A tryptophan followed by two aspartates marks one loop of this binding site, which also takes in a short helix and a second loop bearing leucines and basic residues. The target is a protein from Syngnathinae resembling a single-stranded DNA cytosine deaminase, and the binder is a 63-residue miniprotein. Every structure and outcome here is computed, and none rests on a binding measurement.

Target sequence: MAHQSVPLSKDQFLFHYDNLLLAKGRKATYLCYEVKRENSPDLTGFFKNDPVDHAEIKLKSFMEKLPPGCYTITCYLSWSPCADCCNKLVDFIRLAENMKLCIFVSRLYYWDNMENKNGLQALGDAGVELKVMHKEEFEHCWLTFVDHQQGEFPAWDDLDHNS

Starting binder: QKLRISFWELKQRFGGSSRALHEFLEQNSELFEIDEDDGFIDFYLSEEELRRLIEAYREFLRQ

Predicted complex (target, then binder):
Amino acid sequence: MAHQSVPLSKDQFLFHYDNLLLAKGRKATYLCYEVKRENSPDLTGFFKNDPVDHAEIKLKSFMEKLPPGCYTITCYLSWSPCADCCNKLVDFIRLAENMKLCIFVSRLYYWDNMENKNGLQALGDAGVELKVMHKEEFEHCWLTFVDHQQGEFPAWDDLDHNS
Amino acid sequence: QKLRISFWELKQRFGGSSRALHEFLEQNSELFEIDEDDGFIDFYLSEEELRRLIEAYREFLRQ
């Protein structure tokens, strides 16, 4: 939502989007999104799971409320969507012919589960691009979704590295 | 005797590979809790104890 000028903290992003295989403490899925339409500024934001709704369902509800128009929506998920979320997104995309959805994921969530694999396949069959994040996507997310307002700008943007 | 450190700061202090950091955290899982909302780790250690633990683990990896 457009309520905050500061979407993710540095520490939130670096923890949840790191490729580290640590499962402890990473129960929530984070979903960063970009909405592009002609002649309009891009909309950016993020969702995360709460006890009631998965981040993917919050995204679906958000997309349902967009004004009429043609949109390209790109999402960056910390975990790949589960089967139930995949199916709900497929149902939405089938009805929303004016929207193109692209999904990048940082980590694959138990893809050895057959239901989850089928869900991911159904997304692809419905025309949703589904890809794993690489360095370019992590860097893009850092620049786009992370709060840089506090003046403690990270050393990655500082060419004078004094340790 | 509780030390709160961001995950990013821990990764910088640790200095090893992501795999090595993962193993370090798994082997010492009883010594910390994670605040996933903020991306912080609370160790049940003093600053000096954590420093010593990291150094001991690094020395083990050099073998």

Each round mutates the parent, the best design so far. Mutations always refer to the binder.

## Round 1: Position 11

K11→D reverses the charge of a first-helix lysine that forms a salt bridge with target D18. The variant is a poorer predicted binder and has no reliable pose. Two carboxylates facing each other probably repel.

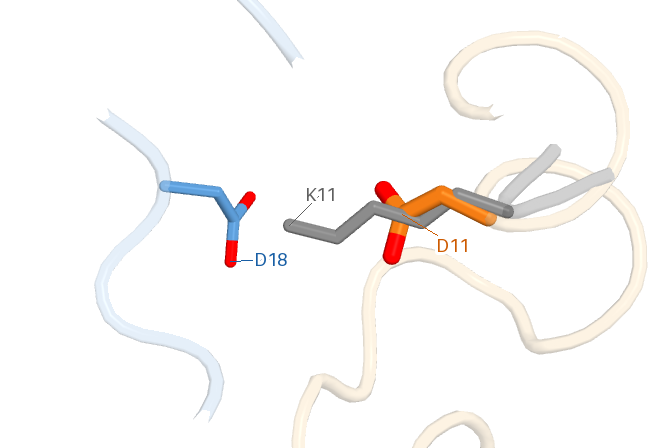
K11→D laid onto the parent's pose near target D18, with the old side chain gray, the new one orange and target residues blue. Throughout, dashed lines are the polar contacts of just the one model drawn; a bond that most other predictions lack is treated as absent in the text.

## Round 2: Positions 29, 36 and 40

In S29→F/E36→L/F40→Y, the serine hydrogen-bonds through its backbone to target K24, and the phenylalanine rests on target D11. The loop glutamate contacts target H16, G25 and R26 and bonds to the backbone of K27 and A28.

The result is a large predicted loss, with no trustworthy placement. Leucine cannot make the glutamate's side-chain hydrogen bonds, one plausible cause among three changes.

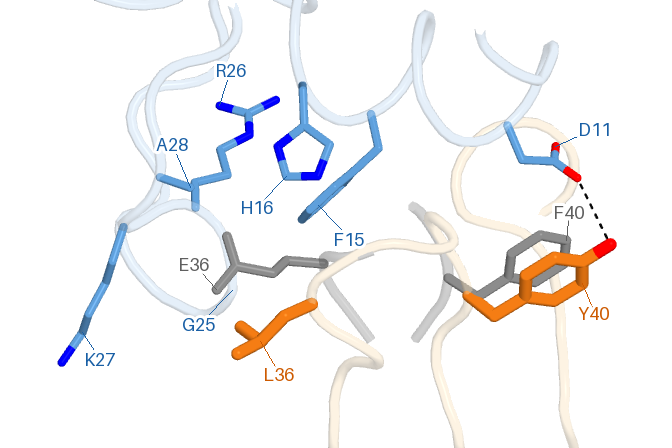
E36→L and F40→Y with target D11, F15, H16 and G25 through A28.

## Round 3: Positions 8, 11, 32 and 39

W8→Y/K11→N/F32→D/G39→H alters the tryptophan on target L14, the lysine paired with target D18, the phenylalanine on target K24 and a glycine grazing target D11 and F15.

This design is predicted to bind much worse, and its pose is uncertain. Losing both a salt bridge and an aromatic contact may be responsible.

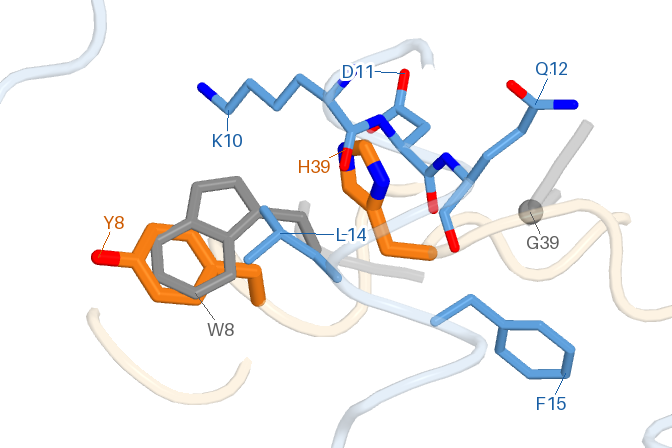
W8→Y and G39→H laid onto the parent's pose, near target D11, L14 and F15.

## Round 4: Positions 34, 36 and 38

I34→D/E36→N/D38→H replaces an isoleucine lying against target F15, K24 and G25, the backbone-binding glutamate, and an aspartate that skims target S9, D11 and Q12.

The variant is inferior by the score and cannot be placed with confidence. Aspartate likely suits the F15 ring poorly, and asparagine may be too short to stand in for glutamate.

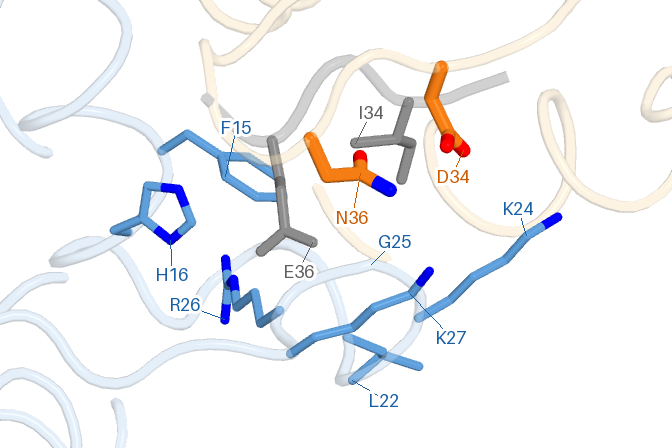
E36→N and I34→D with target F15, H16 and K24 through K27.

## Round 5: Positions 11, 22 and 38

K11→R/H22→Y/D38→R changes the lysine paired with target D18, a second-helix histidine on target L20 and L22, and the peripheral aspartate. The combination is a predicted gain and becomes the parent.

Binder R11 forms salt bridges with target D18 and D157 and lies against W156. Binder Y22 keeps both leucine contacts and hydrogen-bonds to target D18 and R26, while binder R38 stays marginal. Binder S18 now bonds to target D157, although binder F7 and L25 lose some packing. Fuller engagement of the aspartates is a likely benefit, but no single mutation can be credited.

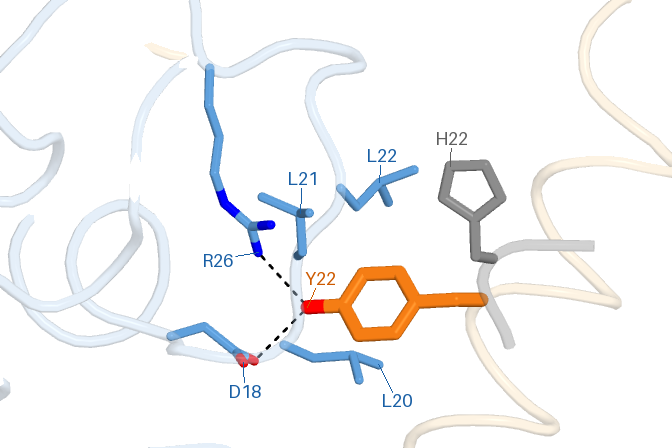
H22→Y with target D18, L20, L21, L22 and R26.

## Round 6: Position 8

W8→Y shrinks a ring that now touches target L14, P154 and W156. The variant is a better predicted binder and is carried forward.

Tyrosine keeps L14 and P154 but gives up W156, and binder S6 gains a hydrogen bond to target D11. The smaller ring may let this end of the helix settle better. Round 3's loss therefore probably arose from the accompanying mutations.

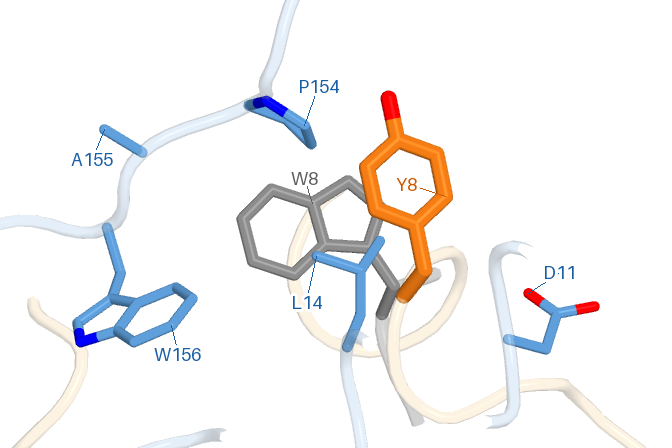
W8→Y with target D11, L14, P154, A155 and W156.

## Round 7: Positions 6, 11 and 26

S6→M/R11→Y/E26→Y replaces the serine bonded to target D11, the arginine on target D18 and W156, and a glutamate bonded to the backbone of target A23. By the score, it is far inferior.

Binder M6 only packs on target D11, and binder Y26 has no stable contact. Binder Y11 touches target L14 and W156 and hydrogen-bonds to D18, but offers no charge. These thinner polar contacts may explain the loss.

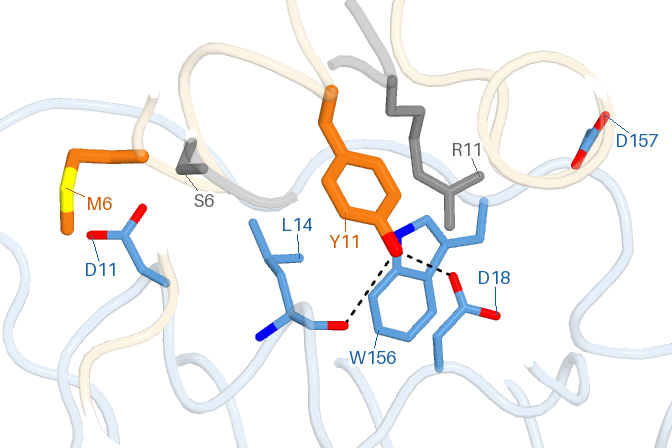
R11→Y and S6→M with target D11, L14, D18, W156 and D157.

## Round 8: Positions 6, 11 and 40

S6→N/R11→Q/F40→Y revisits the same serine and arginine, along with a phenylalanine now only brushing target D11. A large predicted loss follows, with no dependable pose.

Glutamine cannot form a salt bridge with target D18. Every variant that removes the positive charge at binder position 11 has lost, which suggests that it matters on this parent.

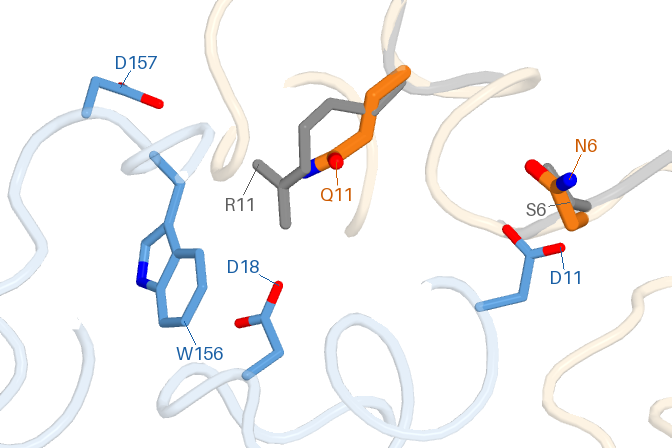
R11→Q and S6→N laid onto the parent's pose, near target D11, D18, W156 and D157.

## Round 9: Positions 18, 22, 38 and 52

In S18→E/Y22→H/R38→D/R52→E, the serine bonds to target D157, and the tyrosine bonds to target D18 and R26 while covering L20 through L22. Binder R38 is marginal, and R52 has no lasting contact. The design is a much poorer predicted binder.

Binder E18 sits close to target D18 and D158, and binder R11 loses its salt bridge. Binder H22 still reaches target D18 and L20. Repulsion at position 18 is the likeliest cause.

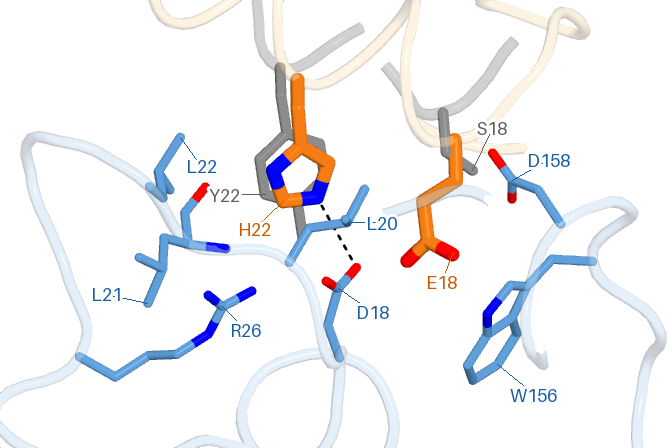
Y22→H and S18→E with target D18, L20, L22, W156 and D158.

## Round 10: Positions 6, 18 and 50

S6→G/S18→R/L50→I changes the serines bonded to target D11 and D157, plus a third-helix leucine with no steady contact. Superior by the score, it becomes the parent.

Binder R18 forms salt bridges with target D18 and D158, bonds to N19 and packs on L20 and W156. It appears to take over from binder R11, which loses its hold on D18 and W156. With glycine at position 6, the backbone of binder F7 and Y8 bonds to target D11. Either change could contribute.

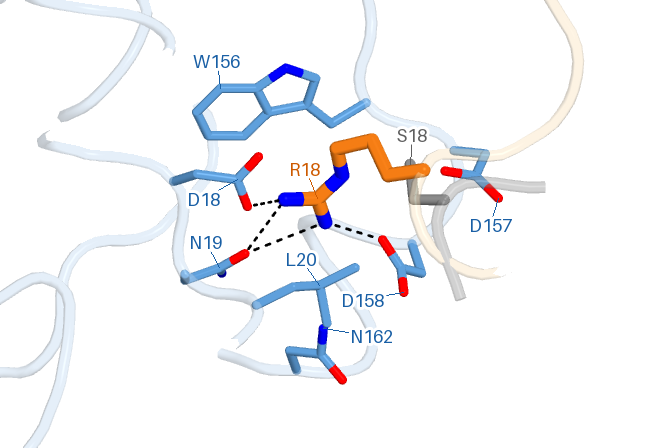
S18→R with target D18, N19, L20 and W156 through D158.

## Round 11: Positions 7, 22, 26 and 41

F7→Y/Y22→H/E26→N/I41→F alters a ring on target F15, the tyrosine on target D18, L20 and L22, the glutamate at target A23, and a strand isoleucine without stable contact. The variant is predicted to bind better, and all four mutations are kept.

Binder Y7 packs on target L14 and F15 and hydrogen-bonds to D18, replacing the bond that Y22 supplied. Binder H22 lies on target L20, L22 and A23, and N26 bonds to the backbone of target L22 and touches K24. Binder F41 reaches target F15. Better coverage of this nonpolar surface probably helps, and histidine at position 22 is evidently acceptable here.

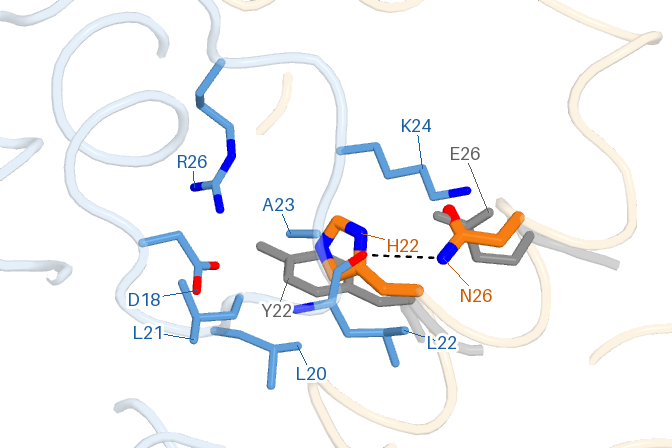
Y22→H and E26→N with target D18, L20, L22, A23 and K24.

## Round 12: Position 48

E48→A trims a third-helix glutamate with no steady target contact. Predicted binding is essentially unchanged, and the parent stays. Alanine makes no contact either, as expected away from the interface.

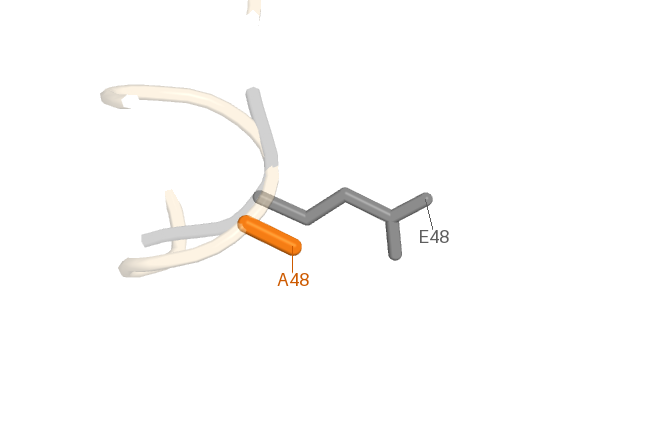
E48→A, with no target residue close enough to draw.

## Round 13: Positions 2, 30 and 57

K2→R/E30→H/Y57→F changes three residues that make no lasting contact with the target. The outcome is a predicted loss. None of the replacements engages the target, and binder R19 even gains packing on target L20, so the contacts do not explain it.

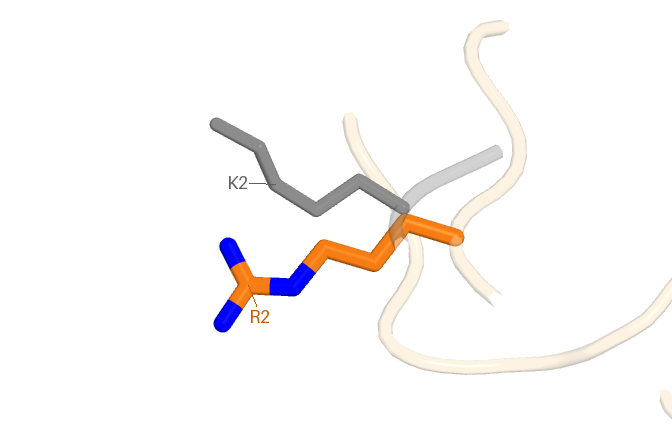
K2→R, with no target residue within drawing distance.

## Round 14: Positions 2, 17 and 42

K2→R/S17→P/D42→V replaces two noncontacting residues and a loop serine that grazes target D157. This variant is a poorer predicted binder.

Proline also just grazes D157, but the second helix trades contacts. Binder R19 gains target L20 and D158, H22 and E23 lose packing, and N26 moves its bond from target L22 to A23. Proline may be nudging the helix that follows it.

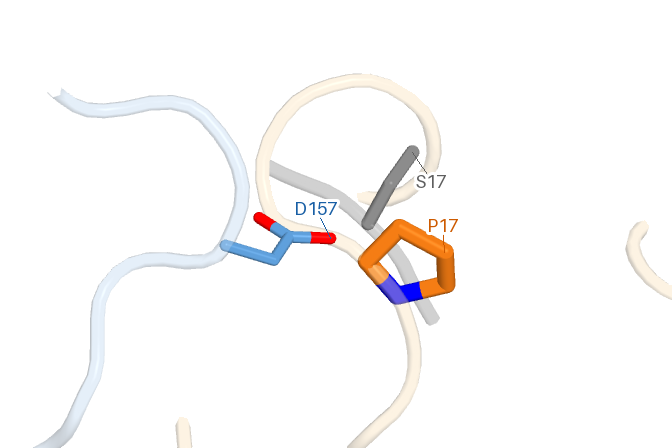
S17→P beside target D157.

## Round 15: Positions 6, 23, 40 and 41

G6→Y/E23→W/F40→K/F41→L changes the glycine beside target D11 and residues packed on target L22, D11 and F15, respectively. The design is predicted to bind far worse.

Binder W23, K40 and L41 hold no steady contacts. Binder Y6 rests on target D11, whose bonds to the backbone of binder Y7 and Y8 disappear. Crowding there and lost packing elsewhere may both count.

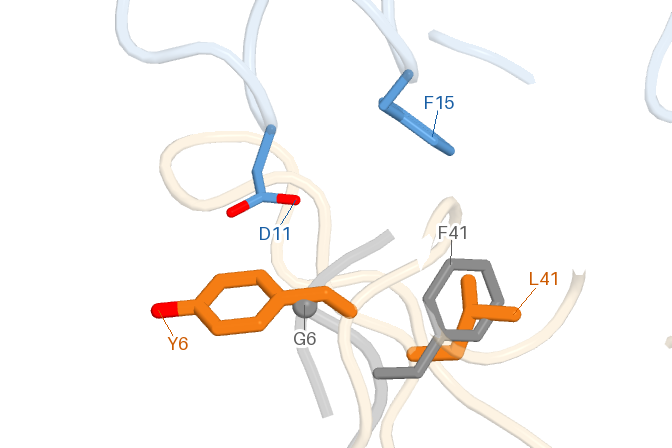
G6→Y and F41→L with target D11 and F15.

## Round 16: Positions 17, 28 and 48

S17→P/N28→H/E48→A again replaces the serine near target D157, with two residues lacking stable contacts. It is inferior by the score.

The second helix rearranges much as in round 14, despite a new salt bridge from binder R19 to target D158. Since E48→A alone is neutral, the shared proline is the leading suspect.

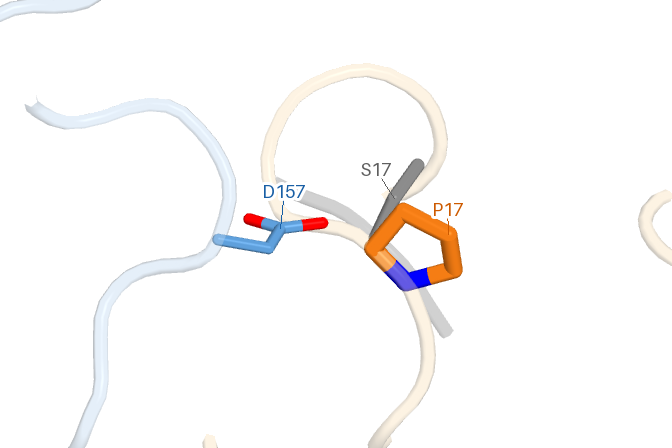
S17→P with target D157.

## Round 17: Positions 7, 18 and 36

Y7→E/R18→Y/E36→K replaces the tyrosine on target L14, F15 and D18, the arginine now bridging target D18 and D157, and the glutamate bonded to the target's K27 and A28 backbone. The predicted loss is large.

Binder E7 loses target F15 and D18. Binder Y18 packs on target D18 and W156 but forms no salt bridges, and binder K36 lets go of K27 and A28. Each change plausibly weakens an anchor.

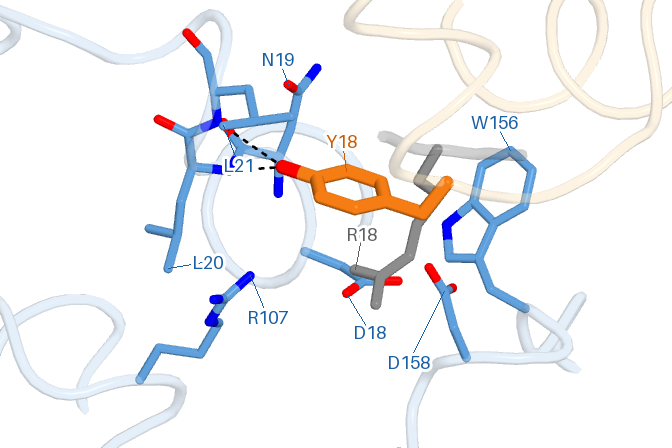
R18→Y with target D18 through L21, W156 and D158.

## Round 18: Positions 6, 8, 22 and 38

G6→K/Y8→E/H22→W/R38→S alters the glycine by target D11, the tyrosine on target D11, L14 and P154, the histidine on target L20, L22 and A23, and the marginal arginine. The result is a far poorer predicted binder.

Binder W22 extends to target F15 and K24, but E8 keeps only L14. Binder K6 packs on target D11, and the backbone bonds from positions 7 and 8 vanish again. Their loss may outweigh tryptophan's added surface.

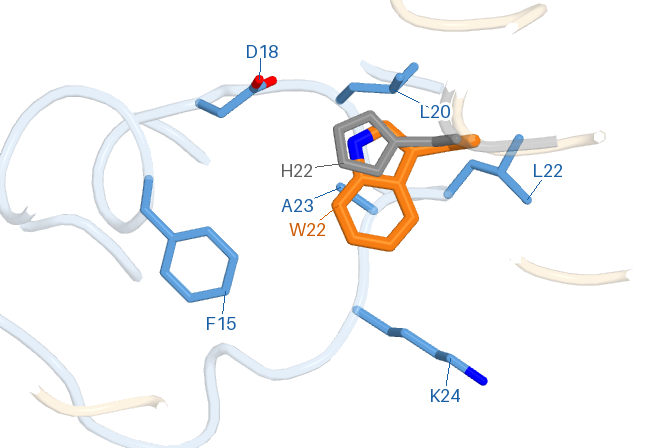
H22→W with target F15, D18, L20, L22, A23 and K24.

## What the predictions favor

The round 11 design is the best overall. It is predicted to bind far better than the start, with a confidently modelled interface.

Final binder: QKLRIGYYELRQRFGGSRRALHEFLNQNSELFEIDEDRGFFDFYLSEEEIRRLIEAYREFLRQ

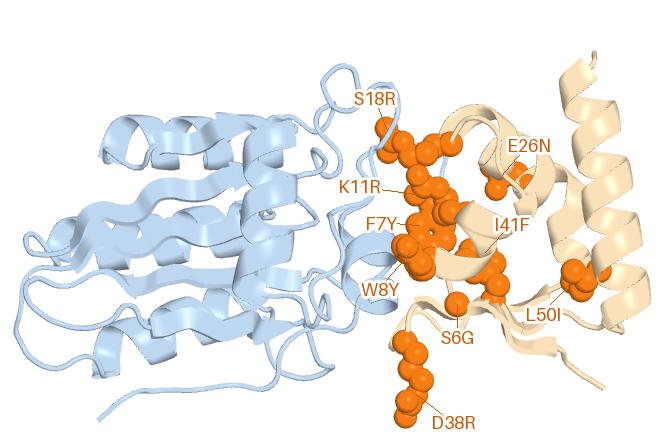
The final complex, with the target pale blue, the binder pale orange and side chains that differ from the start as orange spheres.

The predictions favor an arginine at binder position 18, lying against target W156 and pairing with the aspartates around it. They also favor aromatic rings on the target's nonpolar residues: tyrosines at binder positions 7 and 8 over L14, F15 and P154, phenylalanine at 41 on F15, and histidine or tyrosine at 22 over L20 and L22. Glycine at position 6 appears to leave target D11 room to bond to the binder's backbone.

Along the rest of the interface, binder I34 packs on target F15, F40 on target D11 and E23 on target L22, while N26 bonds to the backbone of L22. Binder E36 holds the backbone of target K27 and A28, and binder D37 pairs with target K48.

The predictions disfavor acidic residues at binder positions 11 and 18, bulky side chains at 6, proline at 17 and replacement of E36. Most of these preferences are inferred from mutations made together, and only W8→Y is a predicted gain shown in isolation.